# Reading a nanobody interface, change by change

The nanobody studied here covers a patch of strands and loops on a putative restriction endonuclease domain-containing protein from Actinomycetes. The surface mixes hydrophobic side chains with charged ones.

Target: MSWEELEKLPEEIAAQIELWDRRVVWVRRGPGEHQLAMRRLTHEIEQGARADMASHSERCWRVNLETNVFFGHTGKSDFVTPDFLVHRCLPPGADVRAADTVLVGEVLSPSNTPGEVEAKKARYASAGIPSYWEVELKSDLTGIGAIRVYILEIGYAELPPGVRPLRSSNYLLAGEWSPDSALGVSFPYPFAIEIAWSALVF

Starting nanobody: EVQLVESGGGLVQTGDSLRLSCAASGSDAIPIIMAWFRQAPGKQRELVARVFLNGNKNYADFAKVRFTISRDTAKQTVYLQMSSLRPEDTAVYYCAVFAEGGYYWGQGTQVTVSS

Predicted complex (target, then binder):
Amino acid sequence: MSWEELEKLPEEIAAQIELWDRRVVWVRRGPGEHQLAMRRLTHEIEQGARADMASHSERCWRVNLETNVFFGHTGKSDFVTPDFLVHRCLPPGADVRAADTVLVGEVLSPSNTPGEVEAKKARYASAGIPSYWEVELKSDLTGIGAIRVYILEIGYAELPPGVRPLRSSNYLLAGEWSPDSALGVSFPYPFAIEIAWSALVF
Amino acid sequence: EVQLVESGGGLVQTGDSLRLSCAASGSDAIPIIMAWFRQAPGKQRELVARVFLNGNKNYADFAKVRFTISRDTAKQTVYLQMSSLRPEDTAVYYCAVFAEGGYYWGQGTQVTVSS
Repeated sequence: MSWEELEKLPEEIAAQIELWDRRVVWVRRGPGEHQLAMRRLTHEIEQGARADMASHSERCWRVNLETNVFFGHTGKSDFVTPDFLVHRCLPPGADVRAADTVLVGEVLSPSNTPGEVEAKKARYASAGIPSYWEVELKSDLTGIGAIRVYILEIGYAELPPGVRPLRSSNYLLAGEWSPDSALGVSFPYPFAIEIAWSALVF
Repeated sequence: EVQLVESGGGLVQTGDSLRLSCAASGSDAIPIIMAWFRQAPGKQRELVARVFLNGNKNYADFAKVRFTISRDTAKQTVYLQMSSLRPEDTAVYYCAVFAEGGYYWGQGTQVTVSS
């Protein structure tokens, strides 16, 4: 399916799909706890983005929820819709592209299969997105149980636009936190991000 | 911007040891990953070892027994201790880091292991 064919679908149906190599991939809505985790996390990540921009006038960041990320360099193309993301500032109305995106995040629910999770993670890696956040809800949905931060393997993330690596891109686990990890999340990419666990409580 | 300076390369004989050093400077950004890669003539660049900010390490299979990576967080320096060197280890060794501005590479240091 092309983007043009997607645009002809009813909006409710189109809002539930992604395009992977012109193939339709269905996405399910998560529970309210999924949305709550996304909002808590993006609020805290945006505080880091704003602080970074206040200290570095040449940097401009956007922290967004559920925004299509297109993999092509021009026009509408294959895309994914991350739960949350950080990208460079763009002109008004411009499409967000993988090349503009520095962080994508997924909030996992108990209903996600390991295969679905690994497939989407692999898709982000092959798109060259430098950082992937994996947020795991507790099985009883009372809160966030784990946050895993991955970084794209060195040697593949700085390729010219449109150049693919000679081998599959891979994510490396660079940090992992849980409510028992004492101090909360601290990670210095794409800017300094500091998140107290108390800010993430439901 | 991060700048990387490798040192410690040279010409050695089979069975010798070398210690490579790479210092990161030019920014207050904290390296998340510090790594060594190598490239032999006519071959593709390959990972030797990496160390993460949390202290975790990964080694290529050929390096697992003979090489040790470590980092000094206070000096923002990564080391590669190479033991029992073989002619097959002859390559340019590159320091690489992932930090706030993305990926950075050093200029490389030559290691030559003679028979």

Numbering is sequential along each chain, with no antibody scheme. Nothing here is measured in a laboratory: both structures and outcomes are computed. Each variant changes the current lead, initially the starting nanobody, and is compared with it.

## 1. Positions 33 and 103

Problem: Ile33 (CDR1) contacts the target's Ile151 and Ile154. Tyr103 (CDR3) lies along target residues 152–154, 157 and 158, hydrogen-bonding to Leu152's backbone. What happens with phenylalanine in place of Ile33 and leucine in place of Tyr103?

Solution: The pair is predicted to be severely damaging. No reliable pose emerges, though leucine cannot supply tyrosine's hydroxyl or broad ring.

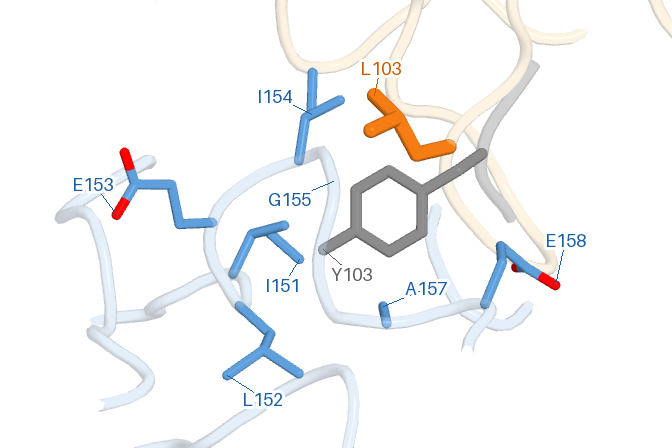
Leucine in place of Tyr103, overlaid on the earlier pose near target Leu152 and Ile154, with the old side chain gray, the new orange and target residues blue. Each close-up shows one of several predicted models, with close polar atoms joined by dashes; the discussion ignores those that don't recur across predictions.

## 2. Positions 50 and 99

Problem: Arg50 (CDR2) forms a salt bridge with the target's Glu153 and rests on Leu172; Ala99 (CDR3) grazes its Tyr189. How does lysine fare in place of each?

Solution: This is computed to be strongly unfavorable, leaving the pose uncertain. Lysine keeps arginine's charge, so shape at 50 or crowding at 99 may be responsible.

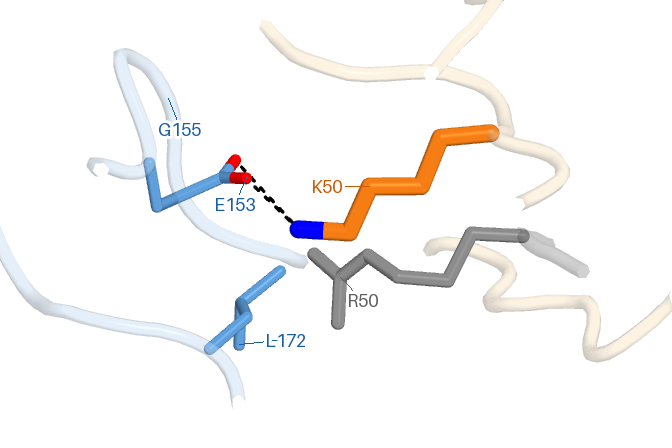
Lysine in place of Arg50, near target Glu153 and Leu172.

## 3. Positions 52 and 102

Problem: Phe52 (CDR2) sits against the target's Leu172 and Ala174; Gly102 (CDR3) brushes its Tyr189. What follows from tyrosine in place of Phe52 and isoleucine in place of Gly102?

Solution: The variant is predicted to be very damaging. Without a dependable pose, contacts cannot distinguish an awkward hydroxyl from an awkward branched side chain.

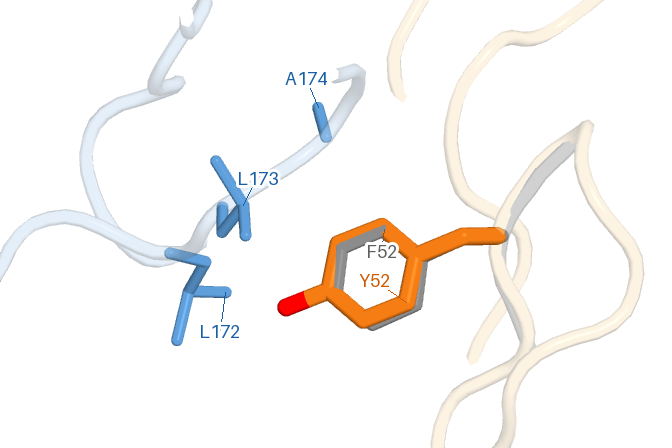
Tyrosine in place of Phe52, overlaid on the earlier pose near target Leu172 and Ala174.

## 4. Positions 53 and 103

Problem: Leu53 (CDR2) just reaches the target's Pro188, while Tyr103 covers its Leu152–Ile154 stretch. What about methionine in place of Leu53 and glycine in place of Tyr103?

Solution: The result is computed to be highly unfavorable. Met53 settles against the target's Pro188, but Gly103 only skims Ala157. Losing tyrosine's packing and hydrogen bond probably outweighs the gain.

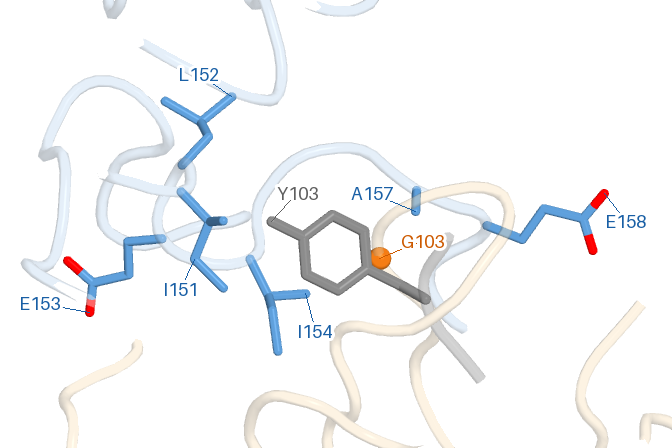
Glycine in place of Tyr103, near target Leu152, Ile154 and Ala157.

## 5. Positions 30 and 56

Problem: Ile30 (CDR1) lightly touches the target's Pro188; Asn56 (CDR2) has no consistent partner. What do proline in place of Ile30 and lysine in place of Asn56 bring?

Solution: Together they are predicted to be advantageous, and this variant becomes the current lead. Pro30 keeps the light touch, Lys56 hydrogen-bonds to the backbone of target Leu173, and Tyr103 leaves target Ala157. Lysine's reach or proline's rigidity could explain the gain.

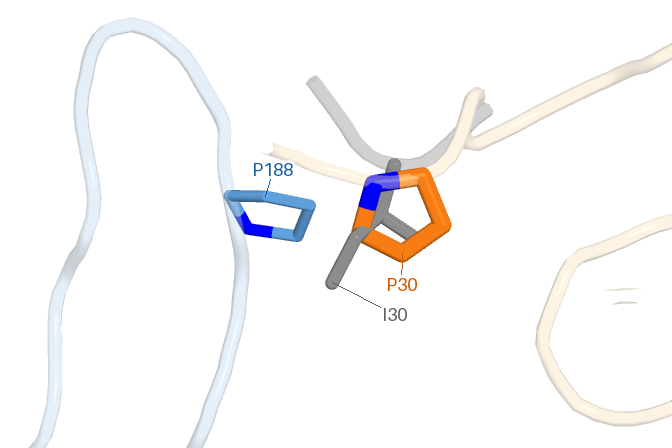
Proline in place of Ile30, near target Pro188.

## 6. Positions 56 and 103

Problem: Lys56 and Tyr103 bond to the target's backbone at Leu173 and Leu152, respectively. How do serine in place of Lys56 and arginine in place of Tyr103 compare?

Solution: They are computed to be strongly unfavorable. Both hydrogen bonds vanish, a plausible cause. Arg103 contacts the target's Ile154 and Ala157 but misses Leu152.

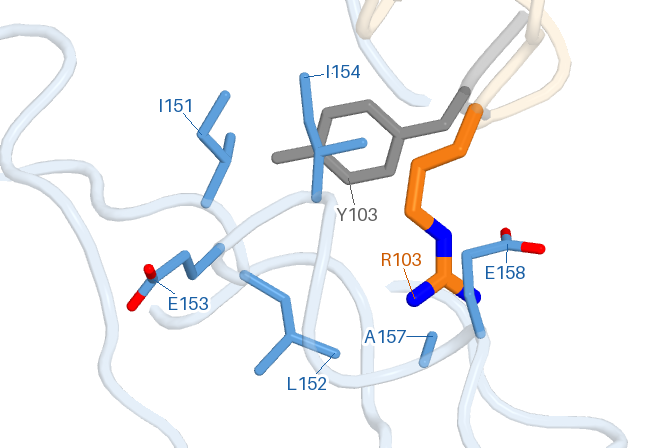
Arginine in place of Tyr103, near target Leu152, Ile154 and Ala157.

## 7. Positions 102 and 103

Problem: Gly102 grazes the target's Tyr189, and Tyr103 contacts its Leu152–Ile154 and Glu158. What results from alanine in place of Gly102 and lysine in place of Tyr103?

Solution: This combination is predicted to be severely damaging and yields no trustworthy pose. Despite the nearby target glutamates, positive charge seems a poor substitute for the ring.

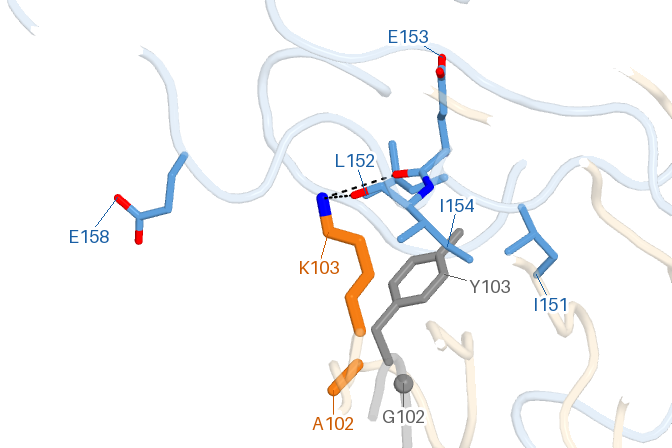
Alanine in place of Gly102 and lysine in place of Tyr103, near target Leu152, Glu153 and Glu158.

## 8. Positions 52 and 98

Problem: Phe52 covers the target's Leu172 and Ala174; Phe98 (CDR3) meets its Pro130, Ile151 and Tyr189. What does leucine in place of each do?

Solution: The effect is computed to be unfavorable. Leu52 only brushes target Leu172, and Leu98 loses target Pro130. Lys56's hydrogen bond and the salt bridge from nanobody Glu100 to target Arg59 also disappear. Despite gains elsewhere, the smaller side chains probably fill the interface less well.

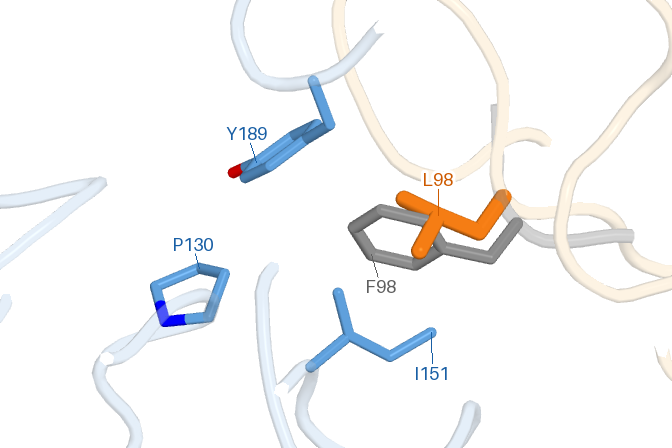
Leucine in place of Phe98, near target Pro130, Ile151 and Tyr189.

## 9. Positions 33 and 102

Problem: Ile33 rests on the target's Ile151, and Gly102 skims its Tyr189. What about leucine in place of Ile33 and lysine in place of Gly102?

Solution: Computed to be favorable, this variant becomes the current lead. Leu33 keeps target Ile151, while Lys102 finds no steady partner. Nanobody Asn54 gains a hydrogen bond to the backbone of target Ala174, though Phe98 leaves target Tyr189 and Glu100's salt bridge goes. A subtle repacking may help, but neither change can be credited alone.

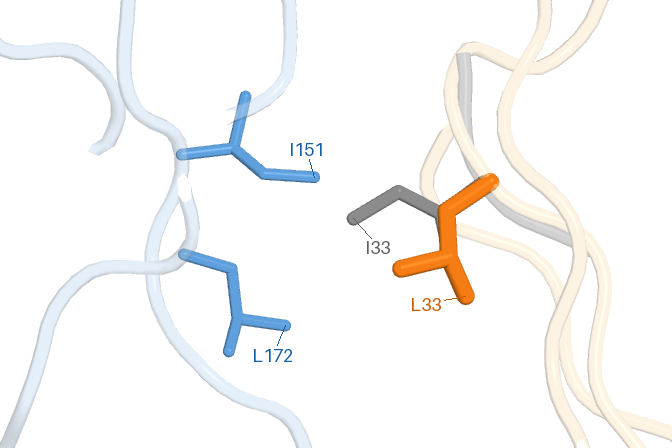
Leucine in place of Ile33, near target Ile151 and Leu172.

## 10. Positions 29 and 33

Problem: Ala29 (CDR1) brushes the target's Pro188, and Leu33 contacts its Ile151. What follows from proline in place of Ala29 and arginine in place of Leu33?

Solution: The changes are predicted to be very damaging, with no convincing pose. Arginine may push charge into a hydrophobic contact, or a second proline may distort the loop.

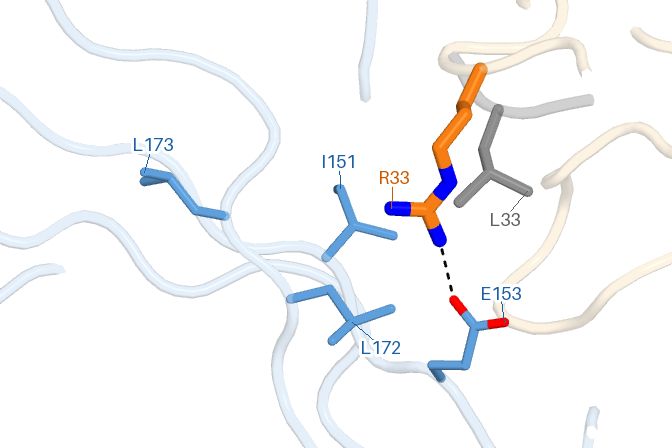
Arginine in place of Leu33, near target Ile151, Glu153 and Leu172.

## 11. Positions 52 and 53

Problem: Phe52 lies on the target's Leu172 and Ala174, and Leu53 now rests on its Pro188. How do leucine in place of Phe52 and asparagine in place of Leu53 fare?

Solution: They are computed to be unfavorable. Both new residues make only glancing contacts, and Asn54's hydrogen bond goes. A new salt bridge from nanobody Asp28 to target Arg59 apparently cannot offset the looser packing.

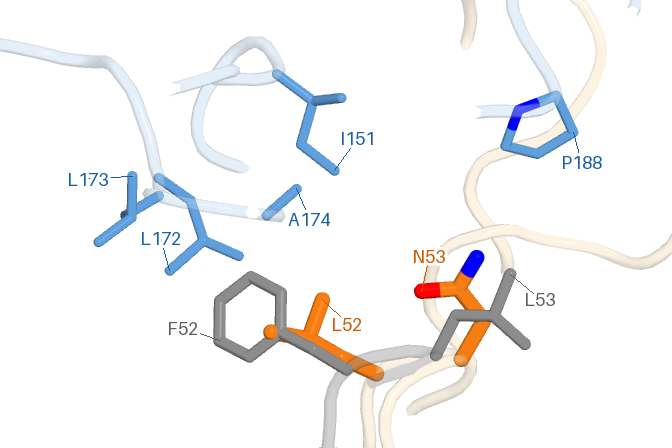
Leucine in place of Phe52 and asparagine in place of Leu53, near target Leu172, Ala174 and Pro188.

## 12. Positions 52 and 103

Problem: Phe52 contacts the target's Leu172 and Ala174; Tyr103 now bonds to its backbone at both Leu152 and Ile154. What about leucine in place of Phe52 and arginine in place of Tyr103?

Solution: The outcome is predicted to be severely damaging, and the pose is unresolved. Removing both rings likely strips support from separate parts of the patch.

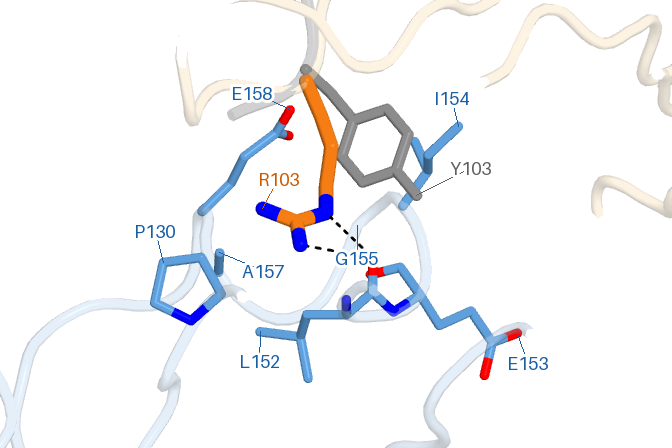
Arginine in place of Tyr103, near target Leu152, Glu153 and Ile154.

## 13. Positions 28 and 103

Problem: Asp28 (CDR1) hydrogen-bonds to the target's His56, and Tyr103 holds its Leu152–Ile154 stretch. What happens with tryptophan in place of Asp28 and valine in place of Tyr103?

Solution: This is computed to be highly unfavorable. The nanobody adopts another pose, with Trp28 against the target's Trp61, Arg88, Asp100 and Val102, and Val103 without lasting contact. Losing tyrosine may release the original arrangement.

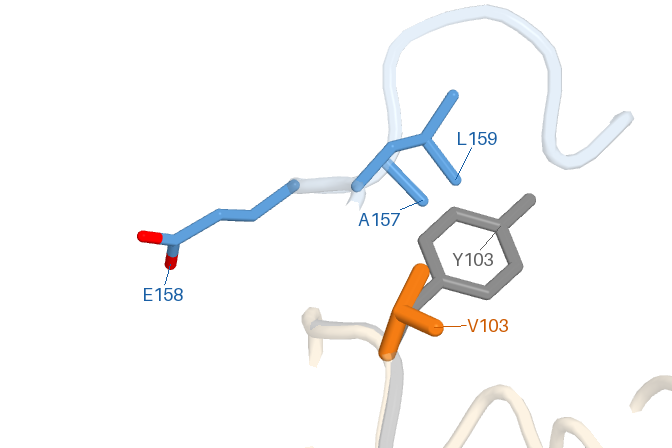
Valine in place of Tyr103, with the earlier nanobody overlaid on the variant's pose, near target Ala157, Glu158 and Leu159.

## 14. Positions 54 and 98

Problem: Asn54 (CDR2) bonds to the backbone of target Ala174, and Phe98 contacts target Ile151. What do isoleucine in place of Asn54 and tyrosine in place of Phe98 bring?

Solution: The pair is predicted to be strongly damaging. Ile54 merely grazes the target's Ala174 and Gly175, while Tyr98 keeps Ile151 and bonds to Pro130's backbone. These contacts do not explain so large a drop.

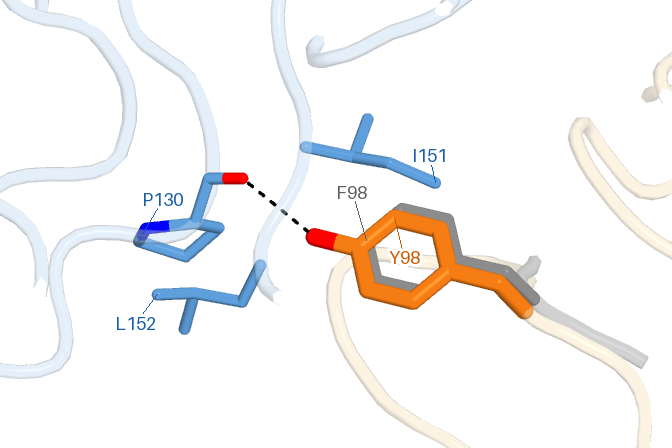
Tyrosine in place of Phe98, near target Pro130 and Ile151.

## 15. Positions 53 and 54

Problem: Leu53 rests on the target's Pro188, and Asn54 bonds to its Ala174. How do phenylalanine in place of Leu53 and lysine in place of Asn54 compare?

Solution: They are predicted to be tolerated, with essentially no difference, so the current lead stays. Phe53 spreads over the target's Ser186–Pro188, and Lys54 lies against Trp177. Added packing may balance the lost hydrogen bond.

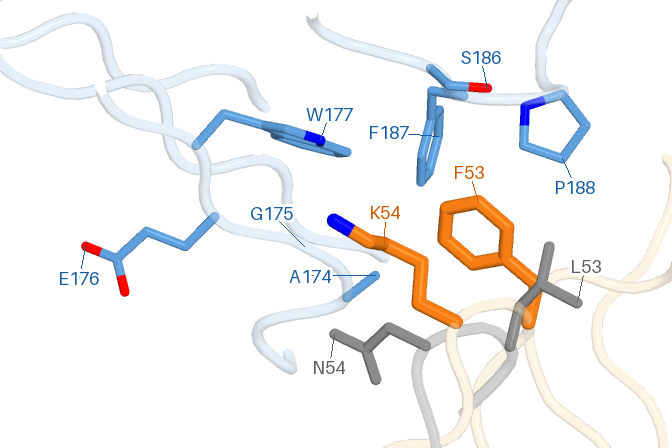
Phenylalanine in place of Leu53 and lysine in place of Asn54, near target Trp177, Phe187 and Pro188.

## What this target wants from a binder

The best design is variant 9, carrying Pro30, Leu33, Lys56 and Lys102. Its interface is confidently modelled and is computed to be far more favorable than the starting one.

Final nanobody: EVQLVESGGGLVQTGDSLRLSCAASGSDAPPILMAWFRQAPGKQRELVARVFLNGKKNYADFAKVRFTISRDTAKQTVYLQMSSLRPEDTAVYYCAVFAEGKYYWGQGTQVTVSS

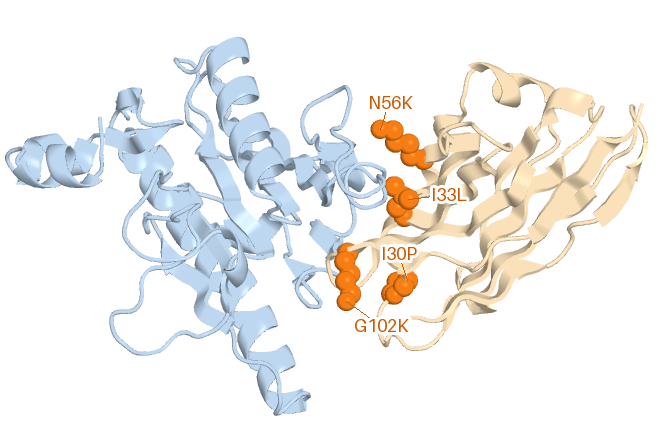
The final complex, with the target pale blue, the nanobody pale orange and side chains differing from the start as orange spheres.

The predictions favor hydrophobic coverage supported by hydrogen bonds to the target's backbone. Nanobody Ile32, Leu33 and Phe98 gather on target Ile151, with Ile32 also covering Phe187–Tyr189. Framework Phe37 and Trp105 meet target Ile154, while Arg50 and Phe52 cover target Leu172.

Above all, they favor tyrosine at nanobody position 103, whose ring and hydroxyl suit the target's Leu152–Ile154 stretch. Every variant replacing it fares far worse, although each includes a second change. They also favor phenylalanine at 52 and 98, an aliphatic residue at 33 and a hydrophobic one at 53. Positions 54 and 102 can accept lysine.

The changes to avoid, on this paired evidence, are replacing those aromatic residues, putting charge at 33, and trading close packing for a peripheral salt bridge.